# A minibinder against Vibrio serine O-acetyltransferase

Target, Vibrio serine O-acetyltransferase (possibly one domain of it): MKSILQIIRLSLSMLFTGDPSKLLEKRIILMRLYRSINLDWFARKVQRQIYRKHHCDISRKAQIGHGFSVGHAVSIVIGGEAVIGDNVIIFQNVTLGGPHKDRTGMPTIGNNVIIYSGAVAVGDITIGDNVMIGANAVVTKDVPADTVVVGHNRFVQKSSMR

Starting binder, 66 residues: SMSEMEYKRELSKKTLKAYEKTLKKFEKENKDAKAAGASKAADKKRKKAQKKVIKAMLAYLMELTD

In silico complex, binder last:
């Protein structure tokens, strides 16, 4: 009964929420509350609302901890095998997903992580606690705790590419 | 005419009151059934009906927030 009252109160609070980022955060919590009490059909309806209203593809099967926040709630993709810890901040155009064809695991992200706009984390990798992932970084390897991932310019001569 | 936000405020107050009333009614019916010595089969049937009503309220709420 407590979870149902939480669902009702959260749903009604959404009627007073104008900020798109706050509204998306509430929908993510609502989606996970429905999953937690085995009301998967309702969780799927919320997932479709997230897609239609926020243009984000966030799976109801993803594990997302407390204190999750979103900056500029648009064009976020989170796959169903992704695991996200507590107090994670994700900006717009971030993808947390699996490899293209192989559909092998998805990222496990620790606590107190910030993922800046346009970053992509793919594959069965672990990103440690207190990590900052820079804008447009492509993360395909494990990241130790307490580090900053930066994007790097790499220059390749056109003649060598054929 | 009333703004969309004002309409949603009045609707949400009314909806919350209705849901709280419904939950209190279910709690009272369960307490009264226990006091009257209701059978395990009758209790199971009543709990199933309560779940159906709760799901109907959640479906309405889903439409309201869409």
């Amino acid at each position: 009964m407590k979870s149902i009252l939480q669902i009702i109160r959260l749903s009604l609070s959404m009627l007073f929420t104008g900020d798109p980022s706050k509204l998306l955060e509430k929908r993510i919590i609502l989606m996970r509350l429905y999953r937690s009490i085995n009301l998967d059909w309702f969780a799927r309806k919320v997932q479709r609302q997230i897609y239609r209203k926020h243009h984000c593809d966030i799976s109801r099967k993803a594990q997302i901890g407390h204190g999750f926040s979103v900056g500029h709630a648009v064009s976020i993709v989170i796959g169903g095998e992704a695991v996200i810890g507590d107090n994670v901040i994700i900006f717009q155009n971030v993808t947390l997903g699996g490899p293209h064809k192989d559909r092998t695991g998805m990222p496990t992200i620790g606590n107190n992580v910030i993922i800046y706009s346009g970053a992509v984390a793919v594959g069965d990798i672990t990103i440690g606690d207190n990590v900052m992932i820079g804008a447009n970084a492509v993360v395909t390897k494990d990241v130790p705790a307490d580090t900053v991932v930066v994007g790097h310019n790499r220059f390749v001569q056109k003649s060598s590419m054929r | 005419s009333m703004s969309e936000m004002e309409y949603k405020r009045e609707l949400s107050k009314k909806t919350l009151k209705a849901y709280e009333k419904t939950l209190k009614k279910f709690e009272k019916e369960n307490k009264d059934a226990k006091a009257a010595g209701a059978s395990k089969a009758a209790d199971k049937k009543r709990k199933k009906a309560q779940k159906k009503v709760i799901k109907a309220m959640l479906a309405y709420l889903m439409e309201l927030t869409d």

The site was largely helical and greasy. The binder's first helix lay against target Leu5, Ile8, Leu12 and Phe16. Its second ran from target Ile4 past Leu15, Tyr34 and Phe42, and its tail ended beside target Arg52 and Lys53. Everything here is computational: structures and outcomes alike were predicted, not measured.

## Trial 1

Aspartate in place of Ile54 and phenylalanine in place of Lys55 in the binder were predicted to strengthen binding greatly. Asp54 kept the contact with target Ile4, while Phe55 settled against target Leu39, which the lysine had only grazed. Binder Tyr19 also reached target Ile4 and Leu5, and binder Glu20 formed a salt bridge with target Arg9. The gain may reflect better seating of the first helix, though neither replacement can be credited alone. Both were carried forward.

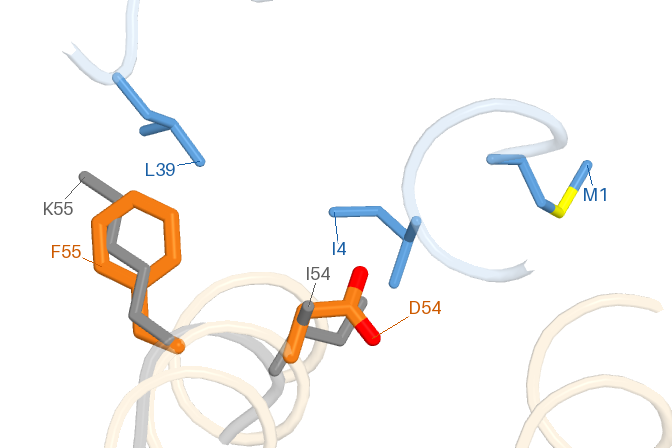
Replacements at binder 54 and 55 near target Met1, Ile4 and Leu39, with old side chains gray, new ones orange and target residues blue. The close-ups each come from a single predicted structure, whose polar contacts are dashed; a bond that most other predictions lack is treated as absent in the text.

## Trial 2

The variant with lysine in place of Phe55 and valine in place of Thr65 fell far below the best design so far in predicted binding. It could not be placed reliably on the target. Binder Thr65 had rested against target Ser11 and Met14. Valine has a similar shape but no hydroxyl, which might matter in this partly polar spot, though the loss of Phe55 confounded the comparison.

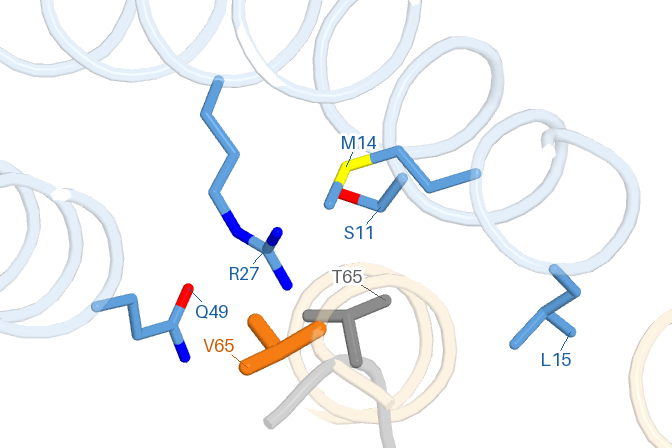
Valine at binder 65, laid onto the earlier pose, near target Ser11, Met14 and Arg27.

## Trial 3

Predicted binding with lysine in place of Phe55 and phenylalanine in place of Leu58 was severely impaired. No trustworthy complex emerged. Binder Leu58 had sat among target Ile4, Ile7, Tyr34 and Phe42, where a rigid ring may not fit, but the shared lysine was also a suspect.

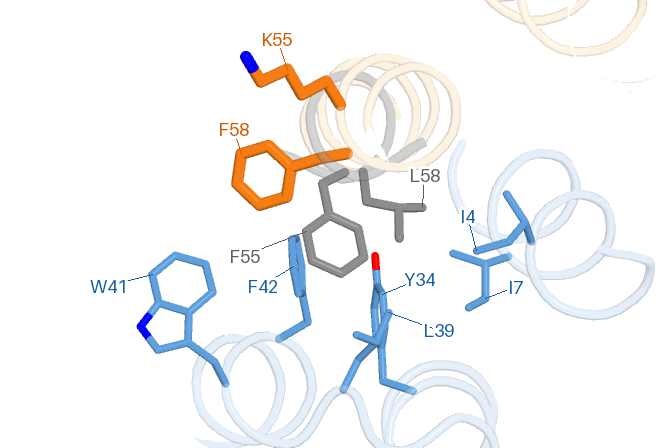
Phe58 and Lys55 of the binder, laid onto the earlier pose, near target Ile7, Tyr34, Leu39 and Phe42.

## Trial 4

Tyrosine in place of Leu58 and proline in place of Ala59 were predicted to weaken binding greatly. The tyrosine met target Leu39 and Phe42, abandoning Ile4, Ile7 and Tyr34, and the proline made no lasting contact. Binder Ser12, Thr15 and Glu20 also lost contacts, although binder Leu16 gained one. A displaced ring and a helix-disrupting proline could each have unsettled the interface.

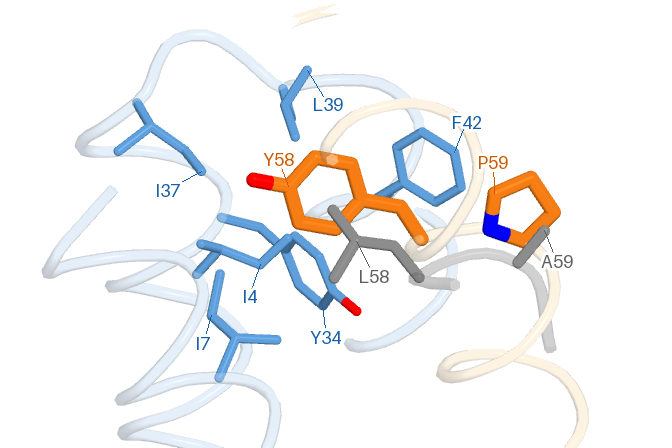
Tyr58 and Pro59 of the binder near target Ile7, Tyr34, Leu39 and Phe42.

## Trial 5

The variant with aspartate in place of Glu20 and methionine in place of Glu27 lost much of its predicted strength. Its position on the target was uncertain. Binder Glu27 had only brushed target Met1, whereas Glu20 had paired with target Arg9. Aspartate is shorter and less favorable in a helix, but that hardly explains so large a loss.

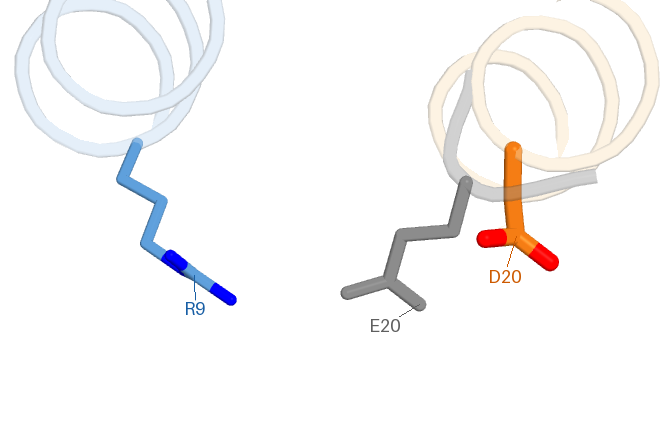
Aspartate at binder 20, laid onto the earlier pose, beside target Arg9.

## Trial 6

Predicted binding with leucine in place of Asp54 and isoleucine in place of Leu61 was essentially preserved. Leu54 only skimmed target Ile4, and Ile61 kept target Ile8 and Ser11 but lost Leu12. Binder Lys8 and Tyr19 gave up contacts while binder Glu20, Leu23 and Phe26 gained others near the target's N-terminus, perhaps an even trade. The trial 1 design remained the best so far.

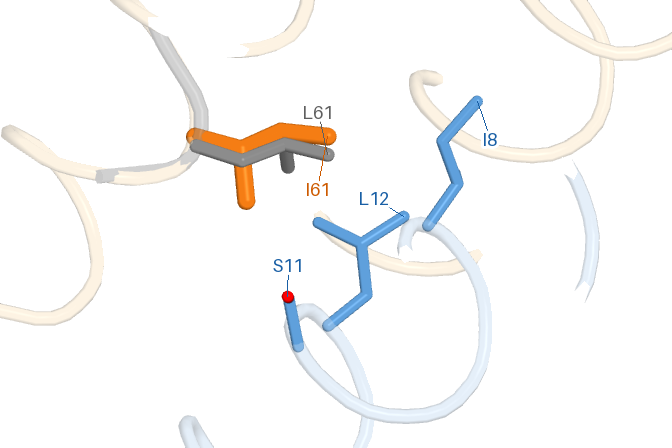
Isoleucine at binder 61 beside target Ile8, Ser11 and Leu12.

## Trial 7

Valine in place of Tyr19 and valine in place of Met57 were predicted to weaken binding sharply. Both still touched target Ile8, but Val19 could not span Ile4 and Leu5 as the ring had. Binder Glu20 lost its salt bridge, and binder Leu58 left target Ile4. The smaller side chains probably left this hydrophobic patch underfilled.

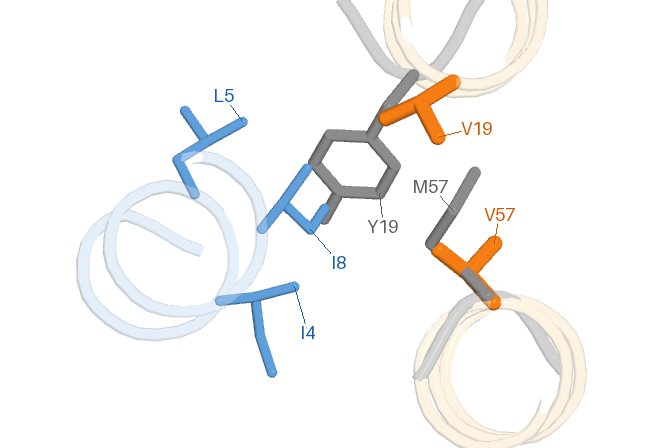
Valines at binder 19 and 57 near target Ile4, Leu5 and Ile8.

## Trial 8

The variant with methionine in place of Tyr19 and leucine in place of Thr65 bound far more weakly in the prediction. Met19 found no stable partner, and binder Met5, Lys8 and Arg9 all came away from target Phe16. Leu65 kept the threonine's contacts and added target Leu15, evidently without compensating. Together with trial 7, this suggested that position 19 benefits from a broad ring.

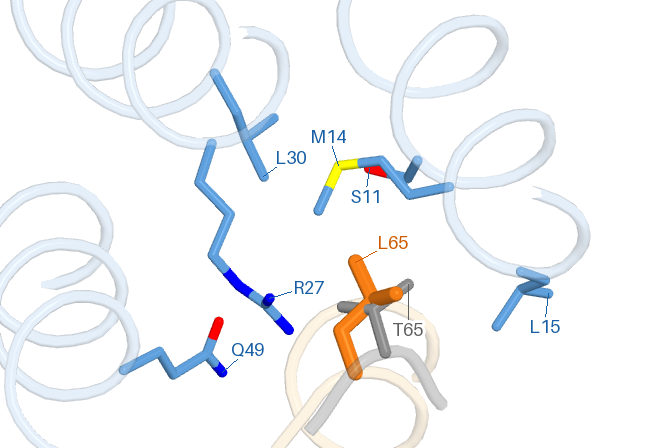
Leucine at binder 65 near target Ser11, Met14, Leu15 and Arg27.

## Trial 9

Predicted binding with leucine in place of Ala59 and glutamine in place of Leu64 was badly impaired. Leu59 remained as marginal to target Phe42 as the alanine had been, while polar Gln64 all but let go of target Leu15. Binder Lys8 lost target Phe16, and binder Asp66 lost target Lys53. Uncovering the greasy Leu15 plausibly loosened this end of the interface.

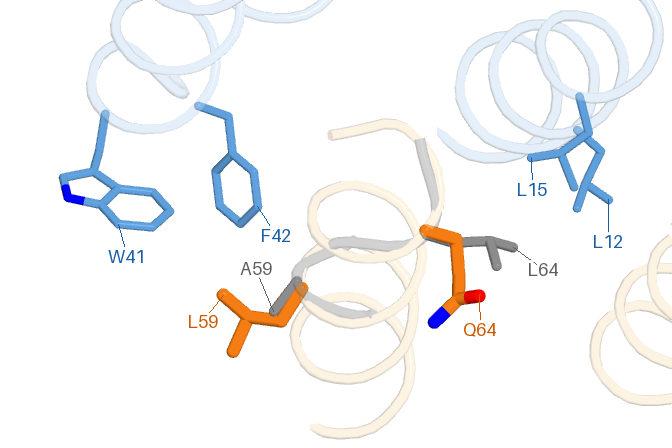
Gln64 and Leu59 of the binder near target Leu15 and Phe42.

## Trial 10

Alanine in place of Leu16 and valine in place of Leu61 were predicted to weaken binding. Ala16 gave up target Arg9 and scarcely reached target Leu12, while Val61 lost target Ile8. The same Lys8 and Asp66 contacts disappeared as in trial 9. Since isoleucine had been tolerated at 61, reduced bulk seemed a likelier cause than branching.

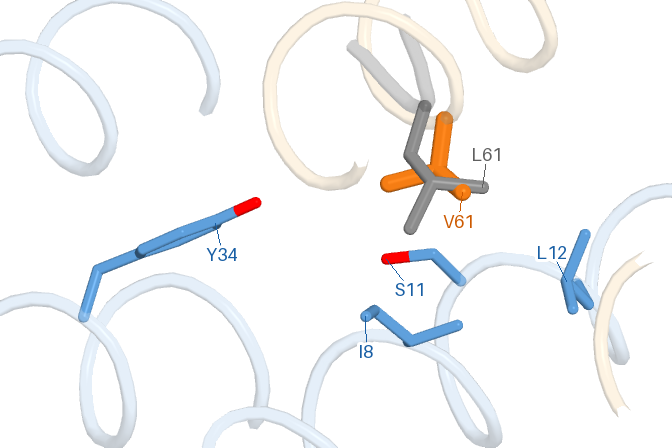
Valine at binder 61 near target Ile8, Ser11 and Leu12.

## Trial 11

The variant with valine in place of Thr15 and lysine in place of Phe55 gained predicted strength over the best design so far. Val15 met target Leu12 as threonine had, but with a methyl replacing the hydroxyl, which should suit a leucine neighbor. Lys55 lay against target Phe42 instead of Leu39, and binder Ser12 lost target Phe16. Both replacements were carried forward. Lysine was thus acceptable at 55, at least alongside Val15, shifting suspicion in trials 2 and 3 toward Val65 and Phe58.

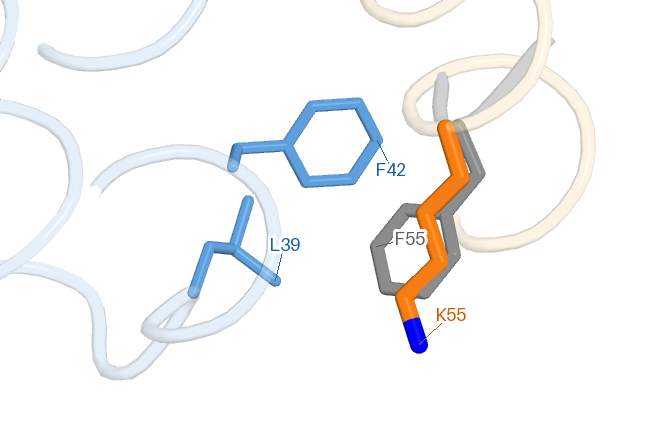
Lysine at binder 55 near target Leu39 and Phe42.

## Trial 12

Predicted binding with isoleucine in place of Val15 and glutamine in place of Glu20 was about unchanged. Ile15 still covered target Leu12, while neutral Gln20 kept only a glancing contact with target Arg9. The salt bridge therefore looked dispensable, unless isoleucine had offset its loss. The trial 11 design remained the best so far.

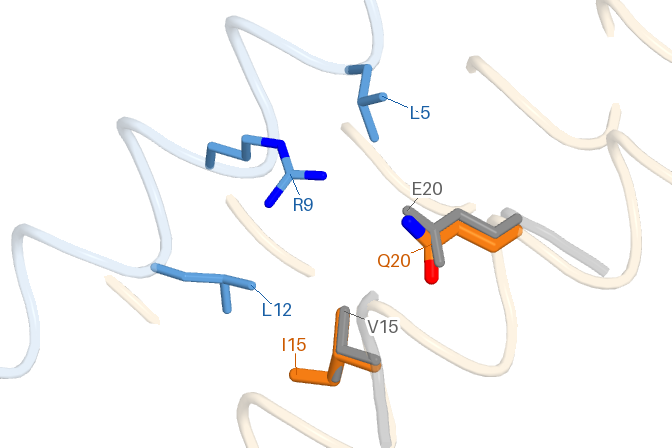
Gln20 and Ile15 of the binder near target Arg9 and Leu12.

## Trial 13

Valine in place of Leu58 and tyrosine in place of Glu63 were predicted to weaken binding greatly. Val58 retained target Tyr34 and Phe42 but fell short of Ile7. Tyr63 found no consistent contact, where glutamate had brushed target Lys45, and binder Met62 and Asp66 both lost target Gln49. The pocket around position 58 seemed to suit a smaller side chain as poorly as a larger one.

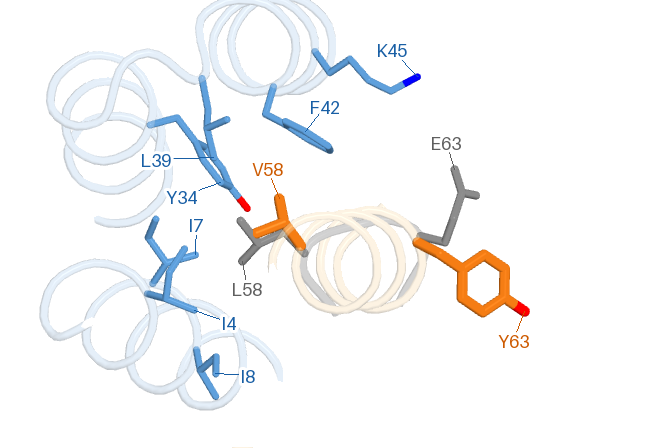
Val58 and Tyr63 of the binder near target Ile7, Tyr34, Phe42 and Lys45.

## Trial 14

The variant with valine in place of Lys8 and methionine in place of Lys55 lost predicted strength. Val8 still touched target Leu15 and Phe16 but could not donate lysine's hydrogen bond to the Leu15 backbone. Met55 shifted from target Phe42 to Leu39. Either the missing bond or that shift could account for the decline.

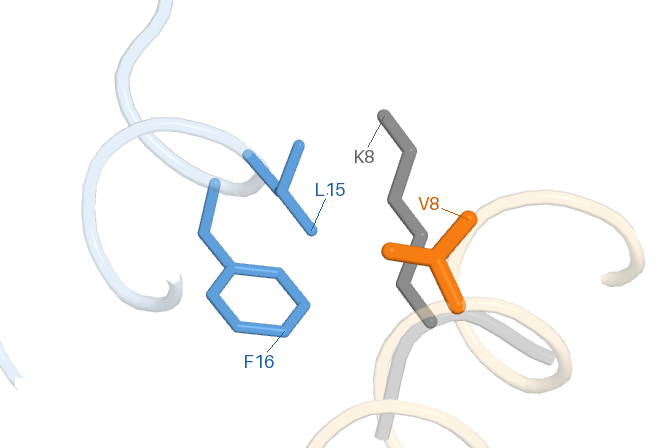
Valine at binder 8 beside target Leu15 and Phe16.

## Trial 15

Predicted binding with alanine in place of Ser12 and alanine in place of Thr65 was impaired. Ala12 kept target Leu12 and added Phe16. Ala65 retained its backbone hydrogen bond to target Arg27 but lost Ser11 and Met14, and binder Asp66 slipped from target Gln49 and Lys53. The threonine side chain may have helped position the tail.

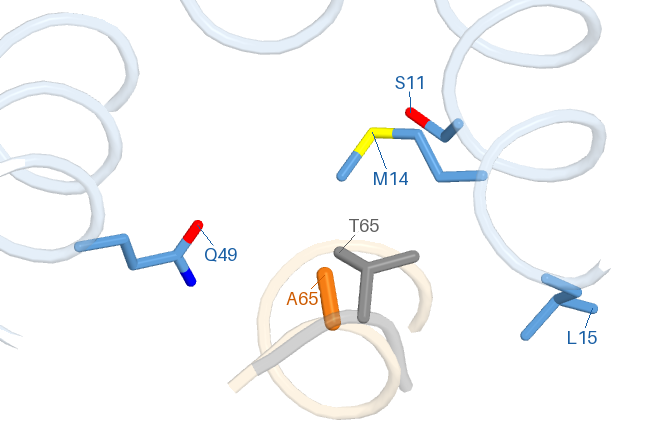
Alanine at binder 65 near target Ser11, Met14 and Gln49.

## Trial 16

Isoleucine in place of Ser12 and phenylalanine in place of Leu16 were predicted to weaken binding sharply. Yet Ile12 added target Leu15, and the new ring pressed against target Ile8, Arg9 and Leu12, which leucine had only skimmed. Binder Lys8 lost its packing against target Leu15. Crowding is possible, but the contacts did not explain the size of the drop.

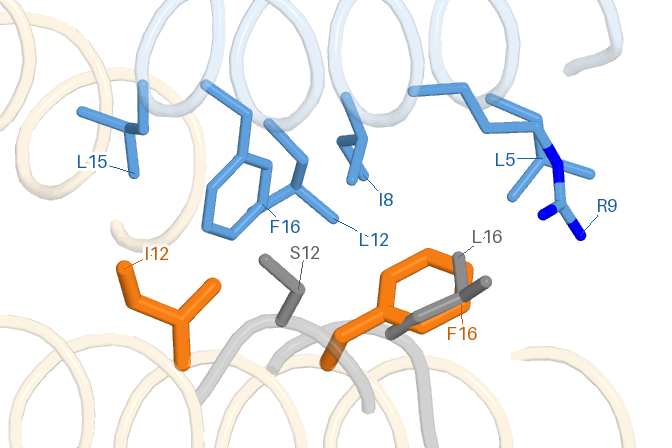
Phe16 and Ile12 of the binder near target Ile8, Arg9, Leu12 and Leu15.

## Trial 17

The variant with tyrosine in place of Leu58 and phenylalanine in place of Asp66 lost a great deal of predicted strength. The prediction gave no dependable arrangement of the chains. Phenylalanine could not reproduce the aspartate's salt bridges to target Arg52 and Lys53, and a ring at 58 had already accompanied large losses, so either could be responsible.

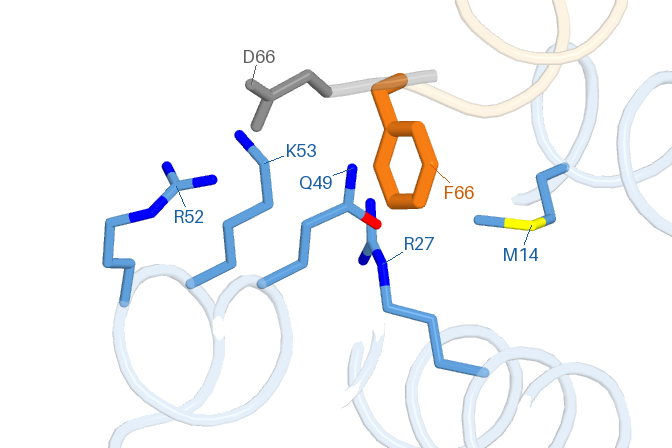
Phenylalanine at binder 66, laid onto the earlier pose, near target Gln49, Arg52 and Lys53.

## The final design

The best design came from trial 11, with a confidently modelled interface and far stronger predicted binding than the start. Because position 55 had returned to lysine, it differed only by valine in place of Thr15 and aspartate in place of Ile54.

Final binder: SMSEMEYKRELSKKVLKAYEKTLKKFEKENKDAKAAGASKAADKKRKKAQKKVDKAMLAYLMELTD

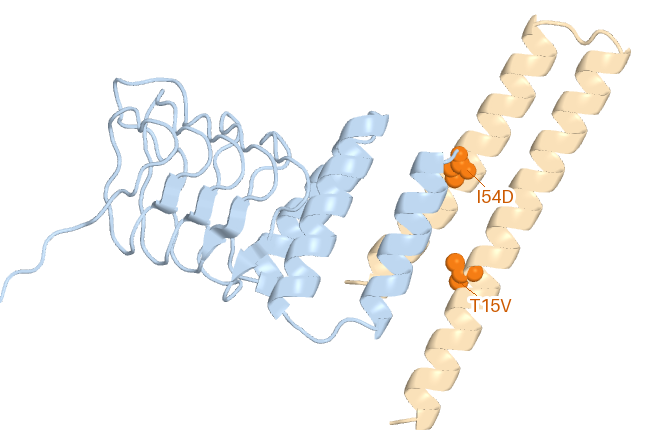
The whole final complex, with the target pale blue, the binder pale orange and side chains that differ from the start as orange spheres.

## What this target wants

Replacements always came in pairs, so single-position preferences remain inferences. The predictions favored a closely fitted hydrophobic core: leucine at binder 58 against target Ile7, Tyr34 and Phe42, tyrosine at binder 19 across target Ile4, Leu5 and Ile8, and leucine or isoleucine at binder 61. Target Leu12 was well served by valine or isoleucine at binder 15, and target Leu15 by binder Leu64. Binder Met62 contacted target Tyr34, Phe42, Lys45 and Val46 but was never varied.

At the edges, the predictions favored binder Lys8 bonding to the backbone of target Leu15, threonine at binder 65, and binder Asp66 facing target Arg52 and Lys53. Binder 54 accepted aspartate or leucine, and binder 20 accepted glutamine. They disfavored variants with rings or valine at binder 58, valine or methionine at 19, proline at 59, glutamine at 64, or added bulk at 12 and 16 together.